Binder mutations against a Syntrophus ABC transporter

The target was an ABC transporter from Syntrophus, possibly just one domain of it.

Target sequence: MDIPLISNLNVWQNIALIRFYHFNESRLPARKRVLGLLNRFQKMEIADLRIAALDHRERFLVKLLRAAMVQDALLVIDRPFRLVPDLPDAEMIEDSLAQIDELYTSCQIFDYAWNRNKYRIKDVSEY

Starting minibinder: SNDFPEKGSVEYKGIKFEYVLFANKDEGTLFYAFPVKYENIDVFVEALIEIFKKDLPNHDLVNAQRQKDPKTGEFKEKLPLIKQ

Co-folded model of the target and the binder:
């Protein structure tokens, strides 16, 4: 009870984890940081929920924000549609990355070849 | 889920790349964060391609590449997927 395990952490604590262990942030500043980010997605209401209560899109957002808490990192996302299989394309993923583009320097996505058509490659060739 | 961030590294062409891995073994989607700045981003992208192709041959880089302009600090293009 005195020392929470990751499985016992709620949403905002999962996102803030690296801030505690790597950057030694205290609880109040870390929570404020995470709530600000969740607010960009109109998702402040999930902050105190357990991960198990989230739908797939909410779980994706939480995992993305958790990785972004490293700050100024190069992000890599591998097989995002395994987490969000209901999405028809990568638009939500791309929009989410745009909403937090000050937190990272680059983002590379890897996926199975059969998911290539879900990505907006043709927008690059319209010139 | 019980996923503590893992730290790791990989070496490619004499450059060591350190990362934090955010895996969840129940879902099969992986998030990596490489927290150090690299002078040779192109070499880093080559390393990723080599690592992912070697371990998972059905993988491709489908790439929503977002890269900051080093002079302005702004992303060059929002949301184009640049990839092969």
């Amino acid at each position: 009870m005195d020392i929470p395990l990751i499985s016992n952490l709620n949403v905002w604590q999962n996102i803030a984890l690296i801030r505690f262990y790597h950057f030694n942030e205290s609880r109040l500043p870390a929570r404020k940081r995470v709530l600000g980010l969740l607010n960009r997605f109109q998702k402040m209401e999930i902050a105190d929920l357990r991960i198990a209560a989230l739908d797939h899109r909410e779980r994706f957002l939480v995992k993305l924000l958790r990785a972004a808490m490293v700050q100024d990192a190069l992000l890599v996302i591998d097989r995002p549609f395994r987490l969000v299989p209901d999405l028809p394309d990568a638009e939500m993923i791309e929009d989410s990355l745009a909403q937090i583009d000050e937190l990272y320097t680059s983002c590379q996505i890897f996926d199975y070849a059969w998911n290539r058509n879900k990505y907006r490659i043709k927008d690059v060739s319209e010139y | 889920s019980n996923d503590f961030p893992e730290k790791g590294s990989v070496e490619y062409k004499g450059i060591k790349f350190e990362y934090v891995l955010f895996a969840n073994k129940d879902e099969g989607t992986l998030f990596y964060a490489f927290p150090v700045k690299y002078e040779n981003i192109d070499v880093f992208v080559e390393a990723l391609i080599e690592i992912f192709k070697k371990d998972l041959p059905n993988h491709d880089l489908v790439n929503a590449q977002r890269q900051k302009d080093p002079k302005t600090g702004e992303f060059k293009e929002k949301l184009p997927l640049i990839k092969q």

All structures and binding outcomes here are predictions from a modeled interface, and none was measured.

The first variant changed the binder by Leu30Asp + Phe75Trp + Pro80Ile. Leu30 had paired backbone to backbone with target Asp78, Phe75 had grazed target Asp101 and Thr105, and Pro80 had just reached target Val124. The set was predicted to be very helpful and became the working design. Trp75 hydrogen-bonded to target Asp101 and lay against Tyr104 and Thr105, Ile80 met target Tyr127, and Asp30 kept the backbone bond. Tryptophan's larger ring and NH donor probably suited that partly polar patch, but the pose also shifted, and no single mutation can take the credit.

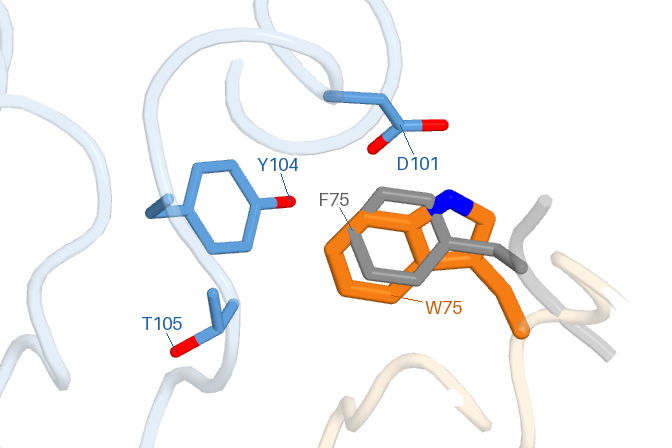
Phe75Trp beside target Asp101, Tyr104 and Thr105, with the old side chain gray, the new one orange and target residues blue. In every panel, a dashed line is a polar contact in that particular model; some don't hold up in repeat predictions, and the text doesn't count them.

Pro35Tyr + Ile49Val + Leu56Ser altered a proline skimming target Ala73, a helix residue on target Phe110 and Tyr127, and a loop leucine on target Arg79. It was predicted to be harmless but no better and, like every neutral variant, was not kept. Tyr35 reached target Val70, Val49 held both rings, and Ser56 mostly let go, so small gains and losses may have canceled.

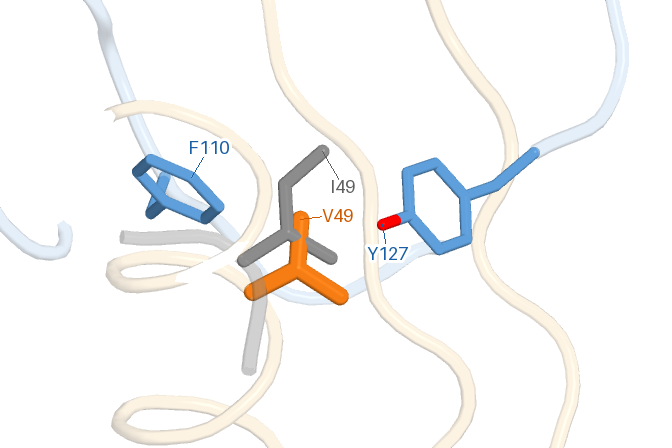
Ile49Val beside target Phe110 and Tyr127.

Before Glu27Asp + Leu56Met + Val62Ile, Glu27 had brushed target Arg82, Leu56 had touched target Arg79, and the strand residue Val62 had rested on target Asp111, Ala113 and Arg116. The predicted effect was neutral. Asp27 formed a salt bridge with target Lys63, Met56 added target Tyr112, and Ile62 added target Tyr119. The contacts did not explain why these additions brought nothing.

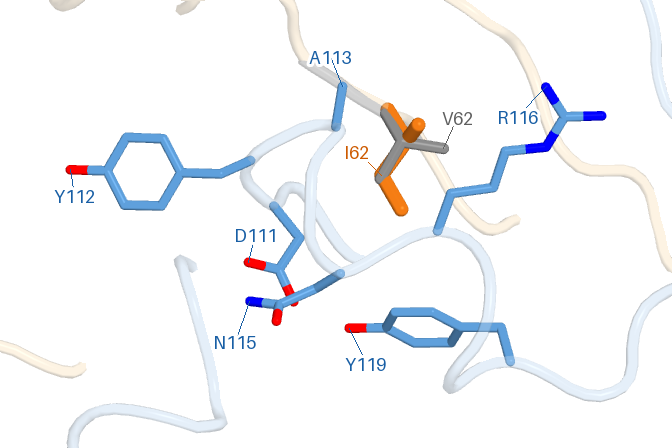
Val62Ile among target Asp111, Ala113, Arg116 and Tyr119.

Asn24Arg + Tyr32Phe + Ile82Val changed strand residues lying against target Lys63, Val76 and Tyr127, respectively. It came out harmless in the prediction. Arg24 had no lasting partner, while Phe32 and Val82 kept theirs, suggesting that neither the Asn24 contact nor the Tyr32 hydroxyl mattered much.

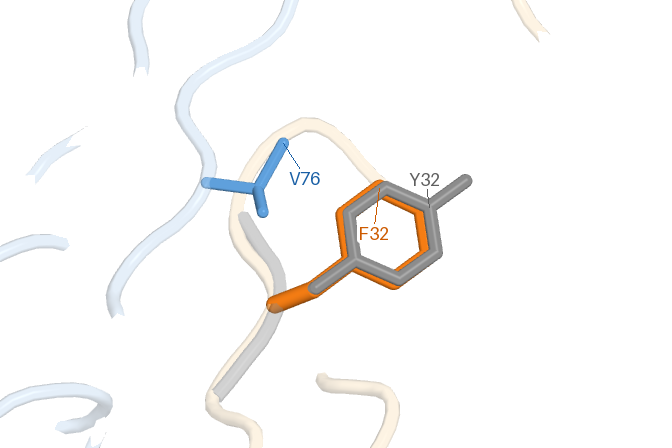
Tyr32Phe beside target Val76.

In Asn63Thr + Leu81Met, the asparagine had hydrogen-bonded to target Gln108 and the Ile109 backbone, and the leucine had lain along target Arg116, Val124 and Glu126. Predicted binding was essentially unchanged. Thr63 made the same hydrogen bonds, and Met81 kept its backbone pairing and most of its packing, so both seemed adequate substitutes.

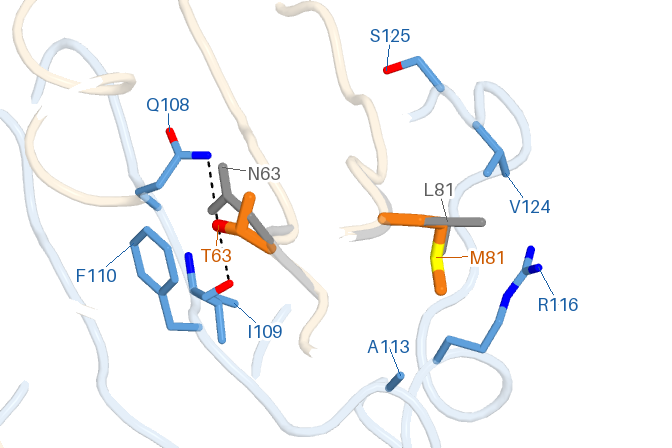
Asn63Thr + Leu81Met near target Gln108, Ile109, Phe110, Arg116 and Val124.

Ile49Val + Glu77Asp shortened one side chain on target Phe110 and Tyr127 and another on target Ile121. The pair was predicted to be harmless. Those contacts all survived, so each position could apparently spare a carbon.

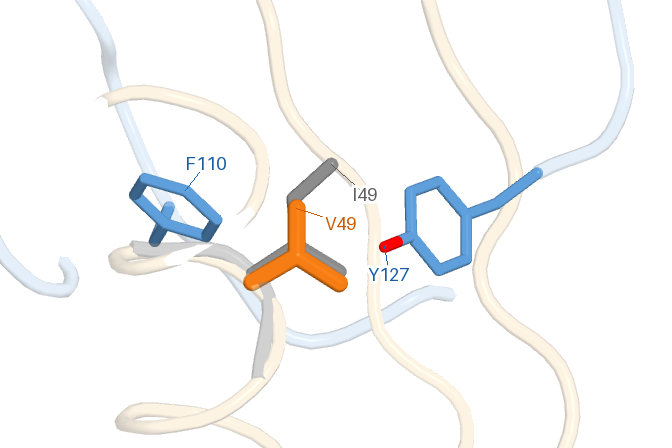
Ile49Val against target Phe110 and Tyr127.

For Ser1Asp + Phe4Tyr + Lys78Arg, the serine had no consistent partner, Phe4 had touched target Ile6, and Lys78 had touched target Asp123. The prediction was neutral. Asp1 grazed target Ile51, Arg78 stayed on target Asp123, and Tyr4 moved to target Ile3 and Leu17 while hydrogen-bonding to the Pro4 backbone. This looked like an even trade of contacts.

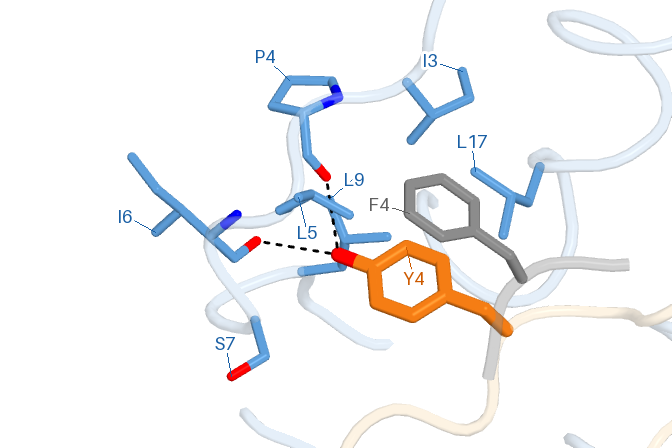
Phe4Tyr near target Ile3, Pro4, Ile6 and Leu17.

Asp3Ser + His59Met + Val62Ala replaced an aspartate on target Ile6, a histidine on target Tyr112 and Trp114, and the valine over target Asp111, Ala113 and Arg116. Together they were predicted to be harmless. Ser3 loosened, Met59 kept both aromatic partners, and Ala62 retained only the backbone bond to target Asp111. That bond may have mattered more than the valine's packing.

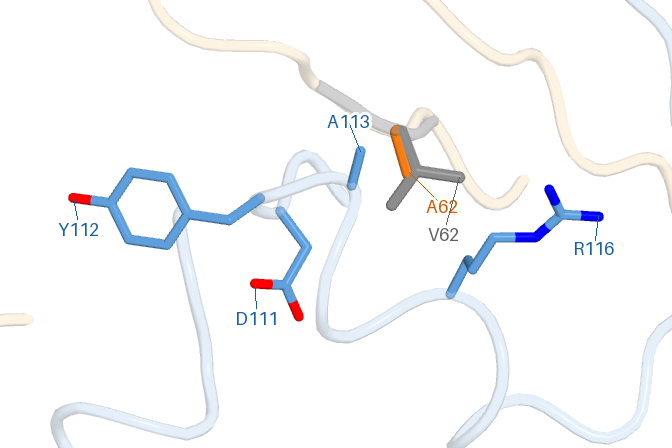
Val62Ala beside target Asp111, Ala113 and Arg116.

Ile41Tyr + Ala64Tyr enlarged a helix residue on target Leu74 and a strand residue on target Tyr119. Modeled binding stayed about level. Tyr41 extended to target Thr105 and Ser106, and Tyr64 covered target Ile109. Meanwhile binder Leu79 lost its backbone bond to target Asp123, which may have helped offset the gains.

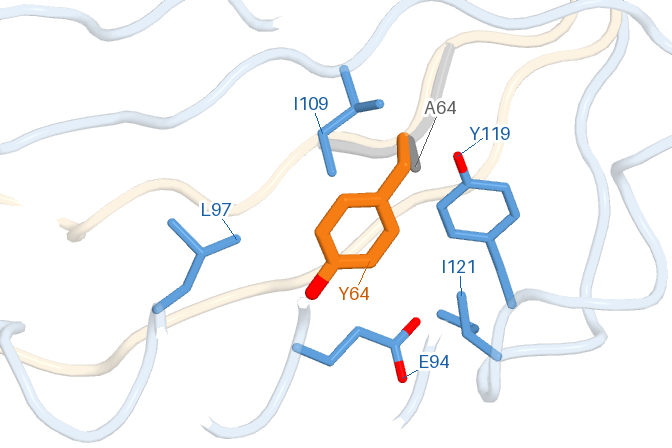
Ala64Tyr near target Ile109, Tyr119 and Ile121.

In Pro5Ile + Val20Phe, the proline had rested on target Leu17, and the valine had scarcely reached target Ile18 and Val70. This pair was predicted to be helpful and was carried into the working design. Ile5 paired its backbone with target Ile3 and contacted Ile3 and Leu5, while Phe20 fitted against target Ile3, Ile18, His22 and Val70. Binder Asp3 also gained salt bridges to target Lys63 and Arg66. Replacing proline frees a backbone NH for strand pairing, and the ring probably filled space that valine could not, though neither mutation was tested alone.

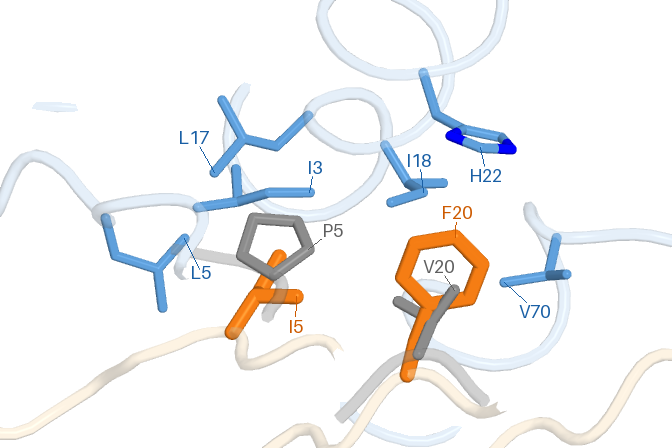
Pro5Ile + Val20Phe among target Ile3, Leu5, Leu17, Ile18, His22 and Val70.

Next came Phe31Met + Val62Arg + Leu79Phe. Phe31 had sat among target Phe60, Lys63, Leu64, Ile77 and Leu83, Val62 had paired with target Asp111, and Leu79 had covered target Tyr119, Ile121 and Val124. The combination was predicted to be very harmful and was dropped. Met31 exchanged target Leu83 for Ala67, Arg62 lost the backbone bond, and Phe79 left target Tyr119 and Ile121 for Arg116. A long, positive side chain near target Arg116 could have disrupted the strand pairing, but either hydrophobic swap may have contributed.

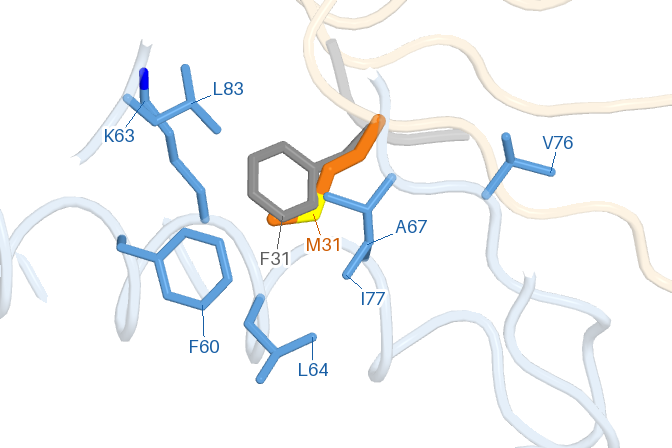
Phe31Met among target Phe60, Lys63, Leu64, Ala67, Ile77 and Leu83.

Tyr32Arg + Phe44Met removed rings from against target Val76 and Leu74, respectively. By prediction, the change was harmless. Both new residues kept those partners, and Arg32 preserved the backbone bond to target Val76. Aliphatic carbons were apparently enough at both sites.

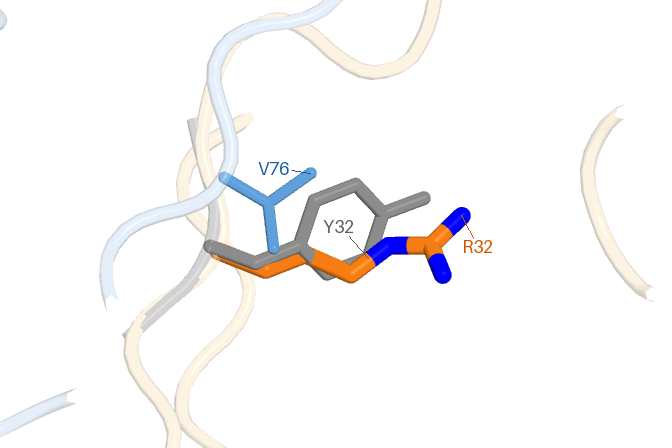
Tyr32Arg beside target Val76.

Asp3Arg + Phe22Arg + Ile49Lys added positive charge. Asp3 had bridged to target Lys63 and Arg66, Phe22 had lain on target Arg66, Ala67 and Val70, and Ile49 had met target Phe110 and Tyr127. The variant was predicted to be harmful and was set aside. Arg3 lost steady contact and Arg22 only skimmed target Arg66, whereas Lys49 kept its partners. Repulsion from the target's basic helix was a plausible cause.

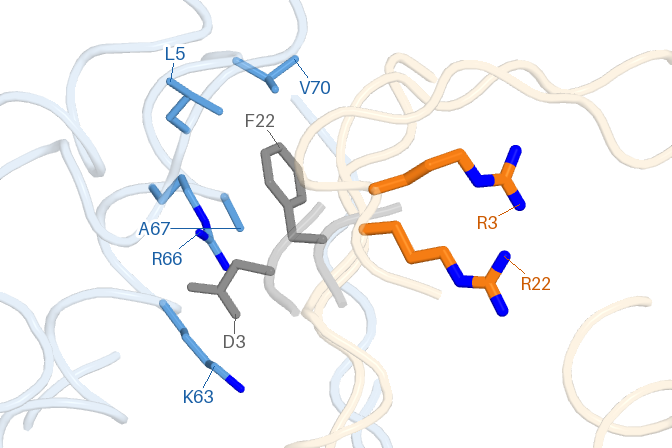
Asp3Arg + Phe22Arg near target Leu5, Lys63, Arg66, Ala67 and Val70.

Phe20Trp + Ile49Leu + Gln67Glu changed the ring against target Ile3, Ile18, His22 and Val70, the isoleucine on target Phe110 and Tyr127, and a glutamine bonded to target Ser106. It made little predicted difference. Trp20 and Leu49 kept the same partners, and Glu67 moved its hydrogen bond to target Gln108. Phenylalanine seemed already large enough for position 20.

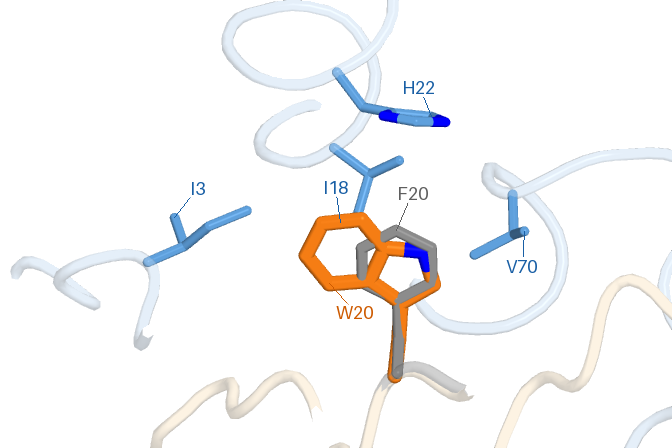
Phe20Trp among target Ile3, Ile18, His22 and Val70.

In Asp30Trp + Ala33Tyr, the aspartate had paired its backbone with target Asp78, bringing like charges close, and the alanine had touched target Val70. The result was predicted to be harmful, so the working design stood. Trp30 kept the pairing, and Tyr33 added target Ala73, Leu75 and a hydrogen bond to the Gln71 backbone. However, binder Asp3 and Ile5 both came off target Leu5. The added bulk may have displaced other parts of the binder, outweighing any relief of repulsion.

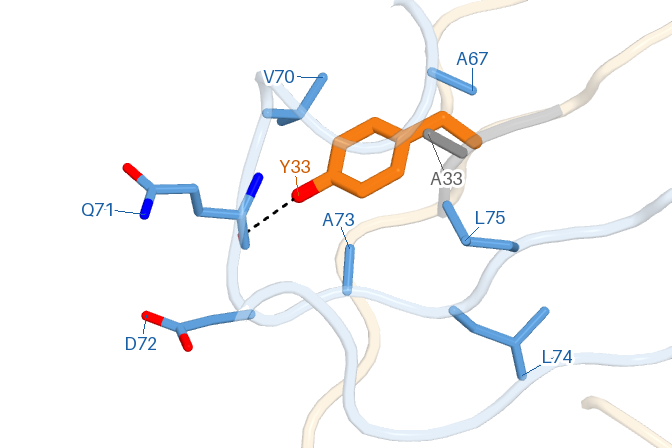
Ala33Tyr near target Val70, Gln71, Ala73 and Leu75.

Asn24Leu + Val62Ser + Glu77Gly replaced a light touch on target Lys63, the valine paired with target Asp111, and a contact with target Ile121. This was predicted to be very harmful and was discarded. No reliable bound arrangement emerged, leaving no new contacts to interpret. Since alanine had been tolerated at 62, lost bulk alone seemed an unlikely cause. A polar residue there, or a flexible glycine in the strand at 77, might have unsettled the sheet.

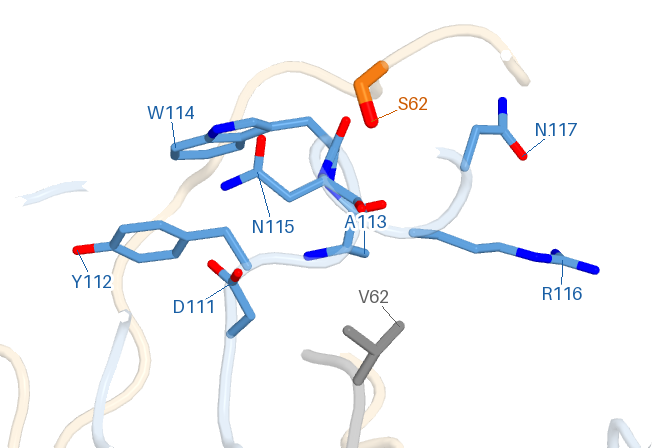
Val62Ser, laid onto the working design's pose, near target Asp111, Ala113 and Arg116.

Before Glu27Asp + Ile49Ala + Ala64Val, Glu27 had bridged to target Lys63, Ile49 had touched target Phe110 and Tyr127, and Ala64 had paired with target Ile109 beside Tyr119. The set was predicted to be harmful and was not adopted. Asp27 and Val64 kept their contacts, but Ala49 no longer reached target Phe110. That loss was the likeliest cause, since Asp27 and a larger residue at 64 had each appeared in neutral variants.

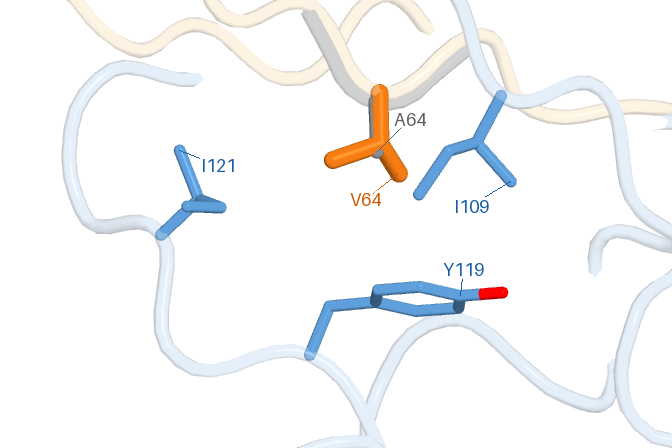
Ala64Val beside target Ile109, Tyr119 and Ile121.

Glu6Asp + Phe31Val + Leu56Ile changed an acid near target Asp2, the ring among target Phe60, Lys63, Leu64, Ile77 and Leu83, and the leucine on target Arg79. Its predicted effect was harmful, and it was not kept. Asp6 had no stable partner, Ile56 held its contact, and Val31 gained target Ala67 but lost Phe60 and Leu83. The salt bridges from binder Asp3 also disappeared. Valine probably underfilled the pocket, although that mutation was not isolated.

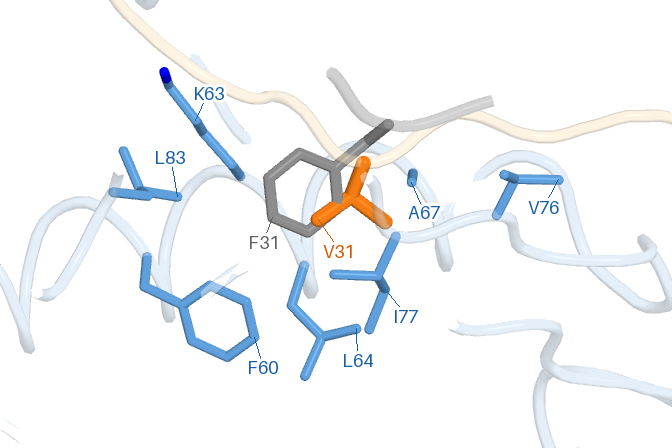
Phe31Val among target Phe60, Lys63, Leu64, Ala67, Ile77 and Leu83.

The best design overall carried Pro5Ile + Val20Phe + Leu30Asp + Phe75Trp + Pro80Ile and was predicted to bind far better than the start, with a confidently modeled interface.

Its sequence: SNDFIEKGSVEYKGIKFEYFLFANKDEGTDFYAFPVKYENIDVFVEALIEIFKKDLPNHDLVNAQRQKDPKTGEWKEKLILIKQ

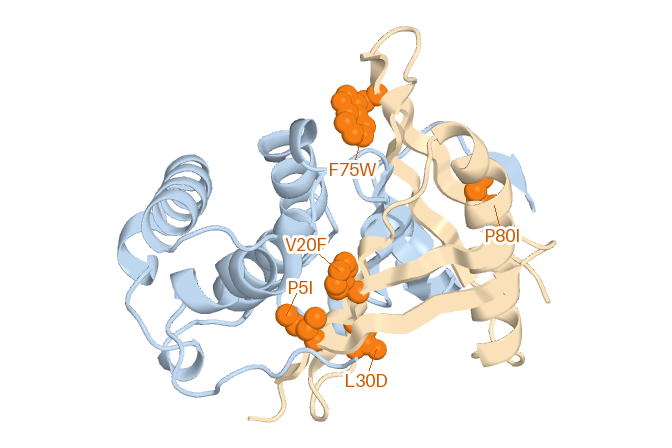
The whole final complex, with the target pale blue, the binder pale orange and side chains that differ from the start as orange spheres.

The predictions favored a binder that paired its strands with the target's backbone, notably through binder positions 5, 30 to 34, 60 to 68, 79 and 81, and covered the nearby hydrophobic surfaces. On the binder, they favored isoleucine over proline at 5 and 80, aromatic rings at 20 and 22, phenylalanine at 31 and tryptophan at 75. They also favored a medium aliphatic residue at 49, a small or medium nonpolar one at 62, and an acid at 3 facing target Lys63 and Arg66. Binder positions 32, 44 and 56 appeared forgiving.

Because the mutations always came in groups, each of these preferences remains an inference. With that caveat, the predictions argued against positive charge at binder positions 3 and 22, losing the ring at 31, alanine or lysine at 49, arginine or serine at 62, glycine at 77, and bulky rings at 30 and 33 together.